# Designing a nanobody against Campylobacter ribonuclease P protein

Target, the ribonuclease P protein component of Campylobacter: MAKYARIRLNAEFSTIYKNAKKWHCEHASVYFLANENELKFAPVASKKIGNAIKRNKAKRRLRAVFASLYPKLKNGSYIITAKQSLISAPFSDLSKNLIWSISKIGAFK

Starting nanobody, numbered sequentially along the chain: QLQLVESGGGLVQAGGSLRLSCTASGFGFLMGWFRQGPGKEREFVASIFTHNGETYYADSVKGRFTISRDNAKNTLYLQMNSLKSEDTAVYYCATPKYYDDSIEDPEYYDYWGKGTRVTVSS

The two are predicted to dock like this:
Amino acid sequence: MAKYARIRLNAEFSTIYKNAKKWHCEHASVYFLANENELKFAPVASKKIGNAIKRNKAKRRLRAVFASLYPKLKNGSYIITAKQSLISAPFSDLSKNLIWSISKIGAFK
Amino acid sequence: QLQLVESGGGLVQAGGSLRLSCTASGFGFLMGWFRQGPGKEREFVASIFTHNGETYYADSVKGRFTISRDNAKNTLYLQMNSLKSEDTAVYYCATPKYYDDSIEDPEYYDYWGKGTRVTVSS
């Protein structure tokens, strides 16, 4: 059983982007829409990141950082979008970016 | 159910322009235009991510077609310039139920309009 659900519905992405608090950092942007009843996550990597291999790498890196953070997060929906620089960033820098962004949008418990 | 209605098709001379519209009962995160020419399968034309306006185009239409949207009106547009006879097709707007990376594959799109016919004459 997943410890959080994945955001999958096209309409759900639209609602979150419209209403979420957001923060833009060097390697990623974080969108957070509070919801006391669930914890959901989706990594997003657009074709501007590169080919499918690069986009999948970006998503895997975002999933890895989110997996380390989710026990400390408020319930709600998180969309984290990769920037091009994410592919080559040290993992520690990506982690710091996400921790900072989550702090700035008030999403830590 | 989500409904999509295209309009703006018609007969135009080669080199001319048309603007297609697609009115949706609700916008998804990913919206796209596809077309089906005579005796051909549906093919990707253009897509847009509605939250930030990021766009993608088939190589055959790059530089000639522009996809855009008006989120307040739930309306998707396709501006078609420098039309060629090869652009003759029924044009469809479409959106998937679920988002994934397969934005150019019509099999990943679940909701389709009925289409609007574009005929480019010489």

All structures and binding outcomes here are computed predictions, with no laboratory measurements behind them.

Trial 1. Binder Phe27 grazes target Ser14, and binder His51 rests against target Tyr17. What does F27W/H51N do to the starting design? Result: It is predicted to bind better and becomes the running best. Trp27 brushes target Ala11 as well as Ser14, while Asn51 stays against Tyr17. The larger ring may cover more of the target helix, but this trial cannot separate the two replacements.

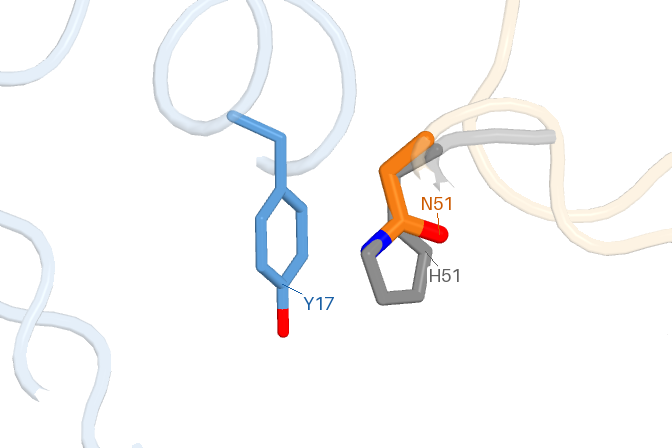
H51N beside target Tyr17, with the old side chain gray, the new one orange and the target blue. Dashes in these pictures mark polar contacts in a single prediction; only those that persist from model to model count as bonds in the text.

Trial 2. Binder Asn51 contacts target Tyr17, while binder Lys97 lies against target Leu9 and shares a backbone-to-backbone hydrogen bond with Asn10. How does N51H/K97Q fare? Result: It comes out far behind the running best in the prediction. No reliable binding arrangement emerges, so there are no new contacts to point to either replacement.

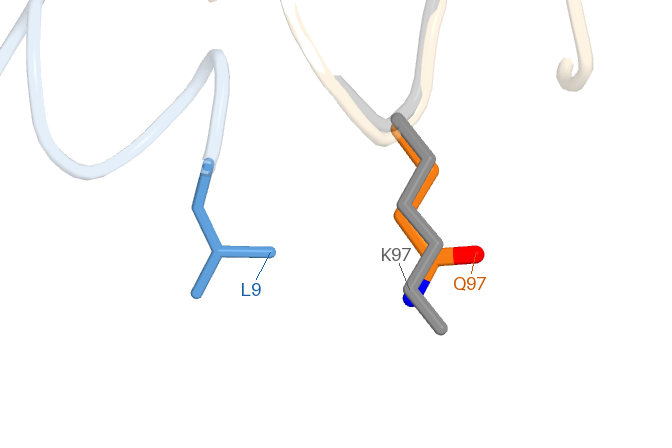
K97Q beside target Leu9.

Trial 3. Binder Tyr98 lies against target Arg8 and Leu9. What follows from Y98E? Result: The variant is predicted to bind more weakly than the running best. Glu98 keeps the Arg8 contact but loses Leu9. A negative charge near arginine apparently does not make up for an aromatic ring that can also meet the nonpolar leucine.

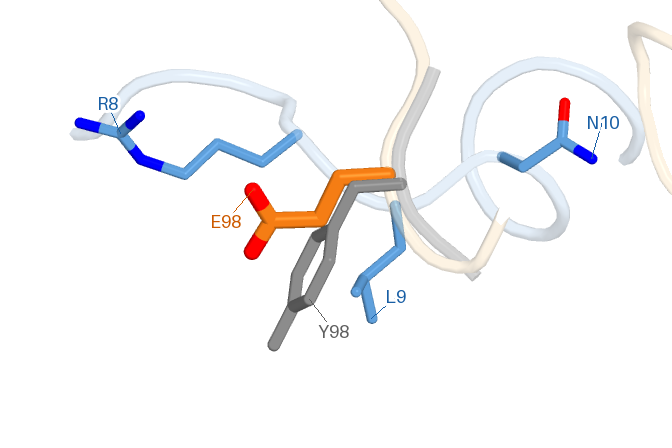
Y98E with target Arg8, Leu9 and Asn10.

Trial 4. Binder Phe29 nestles among target Asn10, Phe13, Ser14 and Tyr17, its backbone hydrogen-bonded to Asn10. Binder Asn51 meets Tyr17, and Lys97 meets Leu9 and Asn10. What is the effect of F29L/N51H/K97Q? Result: This combination is predicted to bind worse than the running best. Leu29 keeps its hydrogen bonds but now packs only against Phe13 and Tyr17. His51 retains Tyr17, while Gln97 keeps its backbone bond and loses Leu9. Reduced packing may be the cost, though no single replacement is isolated.

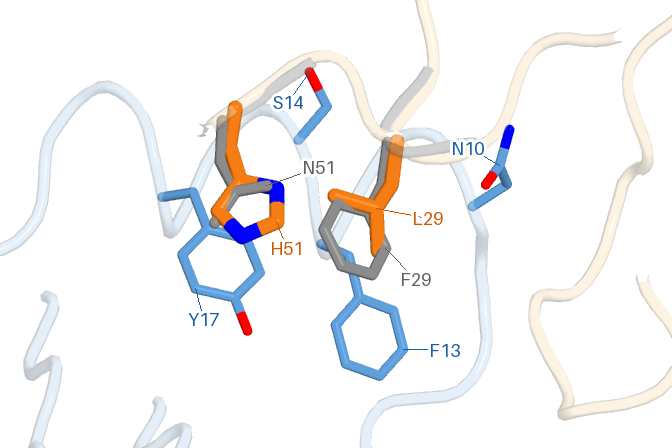
F29L/N51H with target Asn10, Phe13, Ser14 and Tyr17.

Trial 5. Binder Trp27 skims target Ala11 and Ser14, Phe29 covers the target patch around Phe13, and Lys97 contacts target Leu9 and Asn10. Where does W27F/F29L/K97Q land? Result: Far behind the running best in the prediction. The complex cannot be modelled with confidence. As in trials 2 and 4, K97Q is present, which makes it a suspect.

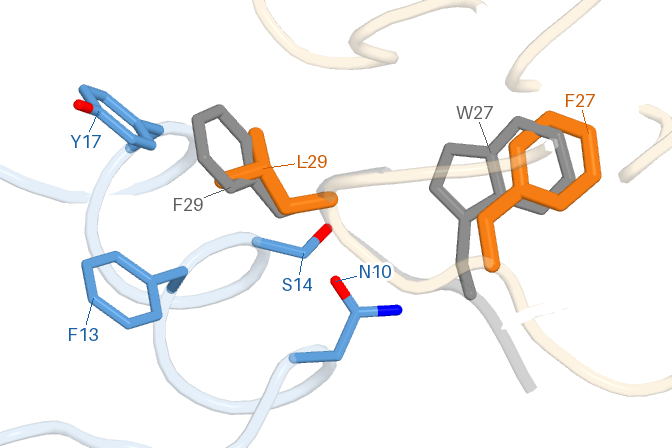
W27F/F29L with target Asn10, Phe13, Ser14 and Tyr17.

Trial 6. What if Phe29 stays, and W27F/K97Q alters only the binder residues touching target Ala11 and Ser14, and Leu9 and Asn10, respectively? Result: Binding is predicted to be much weaker than for the running best. Again there is no dependable placement on the target, so a large loss does not require F29L.

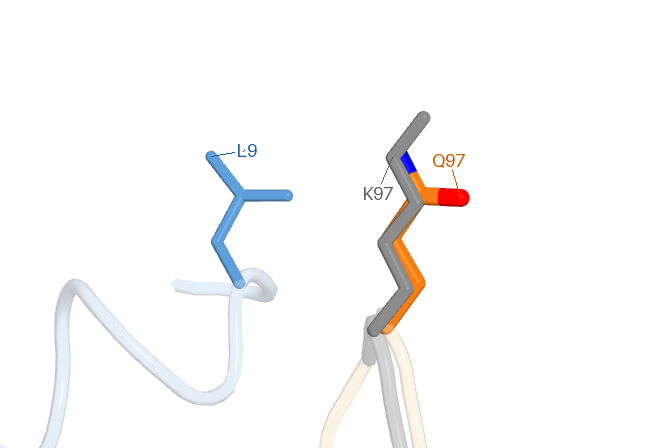
K97Q near target Leu9.

Trial 7. Binder Lys97 offers both packing against target Leu9 and a backbone bond to Asn10. What does K97Q do alone? Result: The replacement is predicted to be severely damaging to the running best. Gln97 preserves the bond but loses Leu9, suggesting that lysine's long hydrocarbon stem suits leucine better than the shorter glutamine does. This could account for the earlier losses involving K97Q, although the contacts do not explain why trial 4 suffers less.

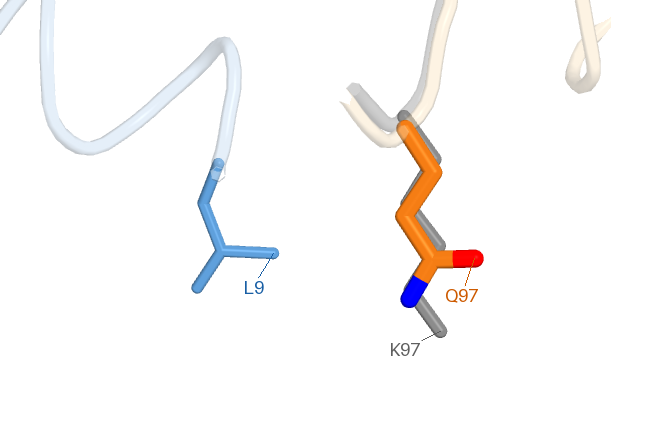
K97Q and target Leu9.

Trial 8. Binder Gly28 lightly touches target Asn10, Ala11 and Ser14, next to Phe29 on its patch around target Phe13. Binder Tyr99 also contacts Phe13 and pairs its backbone with that of target Arg8. How does G28S/F29S/Y99I compare with the running best? Result: It is predicted to bind far worse, and no trustworthy complex emerges. Removing the aromatic rings around Phe13 is one plausible cause, and crowding at position 28 is another.

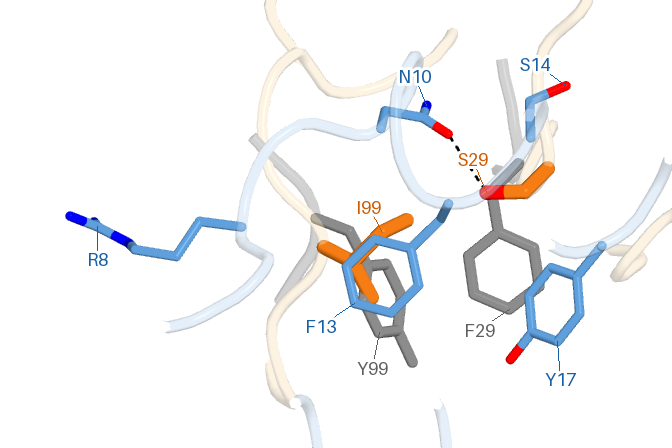
F29S/Y99I with target Arg8, Asn10, Phe13, Ser14 and Tyr17.

Trial 9. Binder Phe49 has no consistent contact with the target. What happens with F49N? Result: The prediction puts it far behind the running best, with no reliable bound arrangement. Target contacts do not explain this. The ring may support the nanobody's own binding loops in a way that a small polar side chain cannot.

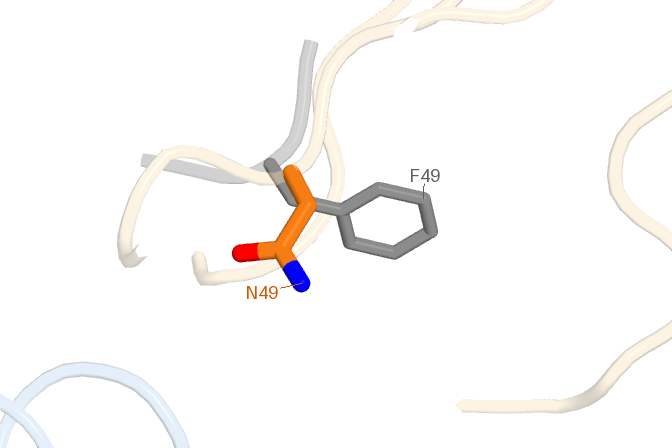
F49N, with no target residue close enough to draw.

Trial 10. Binder Trp27 makes only glancing contact with target Ala11 and Ser14. What does W27F do by itself? Result: It is predicted to bind more weakly than the running best. Phe27 grazes only Ser14, and a salt bridge gained between binder Glu54 and target Lys48 does not rescue it. The comparison isolates a preference for tryptophan, perhaps because of its greater reach.

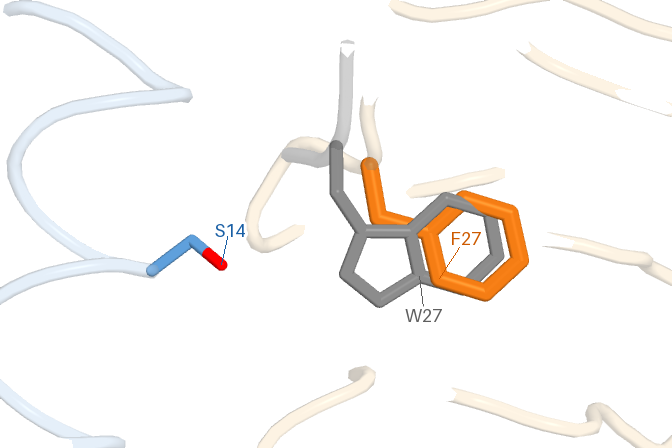
W27F beside target Ser14.

Trial 11. Binder Phe29 contacts target Asn10, Phe13, Ser14 and Tyr17, binder Asn51 meets Tyr17, and binder Glu107 has no stable target partner. What comes of F29L/N51H/E107K? Result: The variant is predicted to bind more tightly and becomes the running best. Leu29 keeps the backbone bonds to Asn10 and packs against just Phe13 and Tyr17, His51 rests on Tyr17, and Lys107 finds no lasting partner. Leucine appears adequate for the aromatic patch, but these contacts do not explain the gain, and no single replacement can be credited.

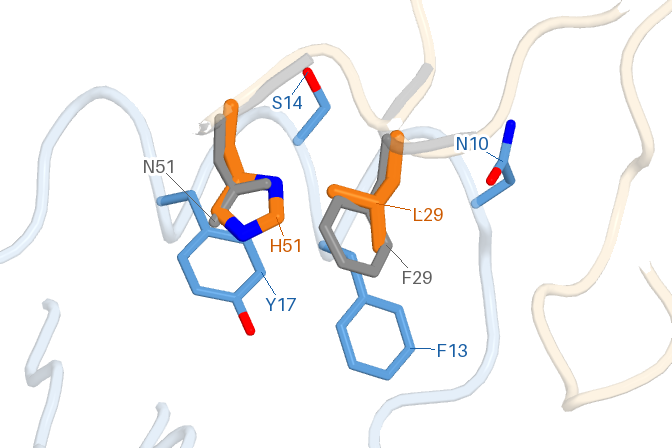
F29L/N51H with target Asn10, Phe13, Ser14 and Tyr17.

Trial 12. Binder Gly28 skims target Asn10, Ala11 and Ser14, while binder Leu29 bonds to Asn10 and leans on Phe13 and Tyr17. How does G28T/L29F fare? Result: It is predicted to bind far worse than the running best, and its position on the target is uncertain. Since earlier running bests carry Phe29, suspicion falls on Thr28. Its branched side chain could crowd the helix or restrict the loop, though it is not tested alone.

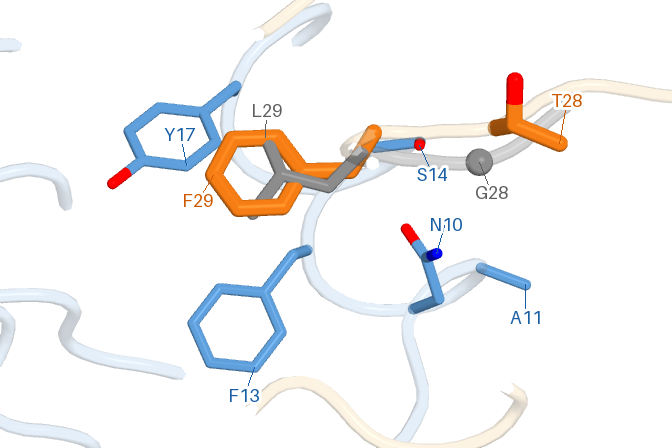
G28T/L29F with target Asn10, Ala11, Phe13, Ser14 and Tyr17.

Trial 13. Binder Tyr56 lies against target Lys47, and binder Pro96 both packs against target Asn10 and hydrogen-bonds to it through the backbone. What does Y56F/P96L change? Result: The pair comes out behind the running best in the prediction. Phe56 and Leu96 keep their packing partners, but the hydrogen bond from position 96 disappears. Proline's rigid ring may hold the backbone in place for that bond, although a cost from Y56F cannot be excluded.

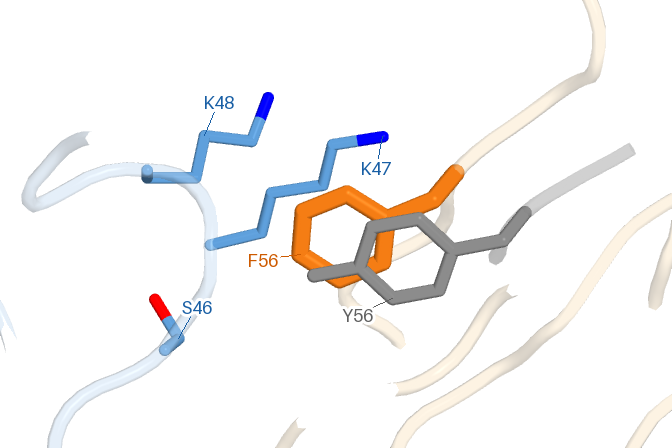
Y56F with target Ser46, Lys47 and Lys48.

Trial 14. Binder Leu29 rests on target Phe13 and Tyr17, His51 on Tyr17, and Tyr98 on target Arg8 and Leu9. What is the effect of L29T/H51V/Y98E? Result: Much weaker binding is predicted than for the running best, with no convincing model of the complex. Y98E is already unfavorable in trial 3, and smaller side chains at 29 and 51 may also leave the aromatic patch poorly covered.

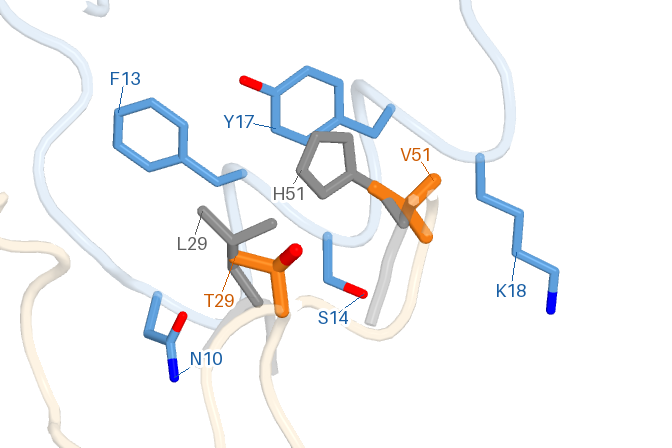
L29T/H51V with target Asn10, Phe13, Ser14, Tyr17 and Lys18.

Trial 15. Binder Thr55 makes no lasting contact with the target. What happens with T55A? Result: The replacement is predicted to be advantageous and joins the running best. Ala55 has no steady partner either, so the contacts offer no explanation. An indirect effect is possible, since its neighbors Glu54 and Tyr56 touch target Lys48 and Lys47.

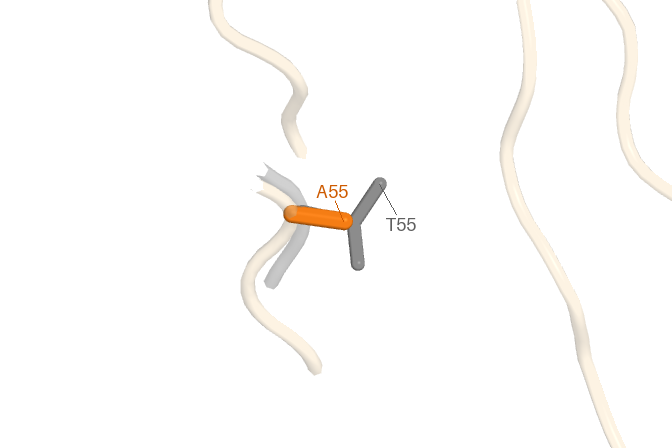
T55A, with no target residue close enough to draw.

Trial 16. Binder Tyr98 still lies against target Arg8 and Leu9. How does Y98S compare with the running best? Result: It is predicted to bind far more weakly. Ser98 only brushes Arg8, Leu9 and Asn10. Together with Y98E, this suggests that the position needs a broad side chain able to cover both Arg8 and Leu9.

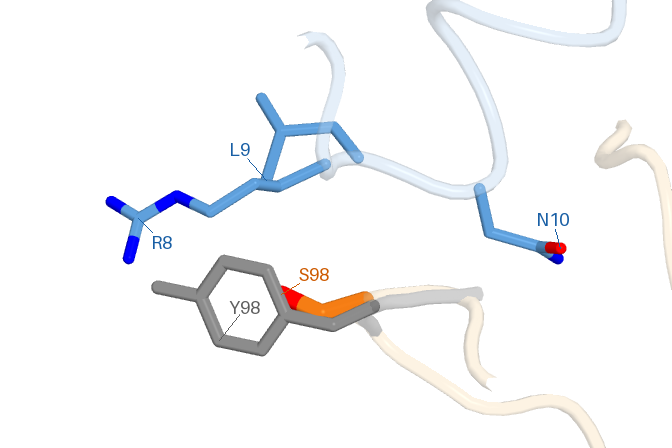
Y98S with target Arg8, Leu9 and Asn10.

The overall best is the design from trial 15, which carries F27W/F29L/T55A/E107K and is predicted to bind far better than the start, with a confidently modelled interface.

Its sequence is: QLQLVESGGGLVQAGGSLRLSCTASGWGLLMGWFRQGPGKEREFVASIFTHNGEAYYADSVKGRFTISRDNAKNTLYLQMNSLKSEDTAVYYCATPKYYDDSIEDPKYYDYWGKGTRVTVSS

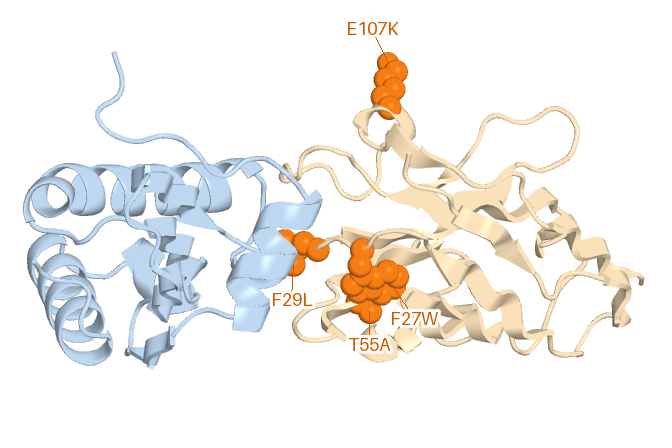
The whole final complex, with the target pale blue, the binder pale orange and side chains that differ from the start as orange spheres.

The predictions favor a binder that lays its backbone along target Arg8 to Asn10. Binder Leu29, Leu30, Thr95, Pro96 and Lys97 hydrogen-bond to Asn10, and Tyr99 pairs with the backbone of Arg8. Around these bonds, the preferred side chains are a long-stemmed lysine at 97 against Leu9, an aromatic ring at 98 across Arg8 and Leu9, and probably proline at 96.

On the target helix, the predictions favor covering Phe13 and Tyr17 with leucine or phenylalanine at binder position 29, flanked by Tyr99 and by histidine or asparagine at 51, with tryptophan at 27 on the rim. The target's basic surface meets binder Glu54 at Lys48, Tyr56 and Ile103 at Lys47, and Asp101, which forms salt bridges with Arg55 and Lys59 but is never varied.

The changes predicted to be worth avoiding are glutamine at 97, serine or glutamate at 98 and, less certainly, a side chain at 28 or a small polar one at 29. Positions without steady target contact matter too, with phenylalanine favored over asparagine at 49 and alanine over threonine at 55.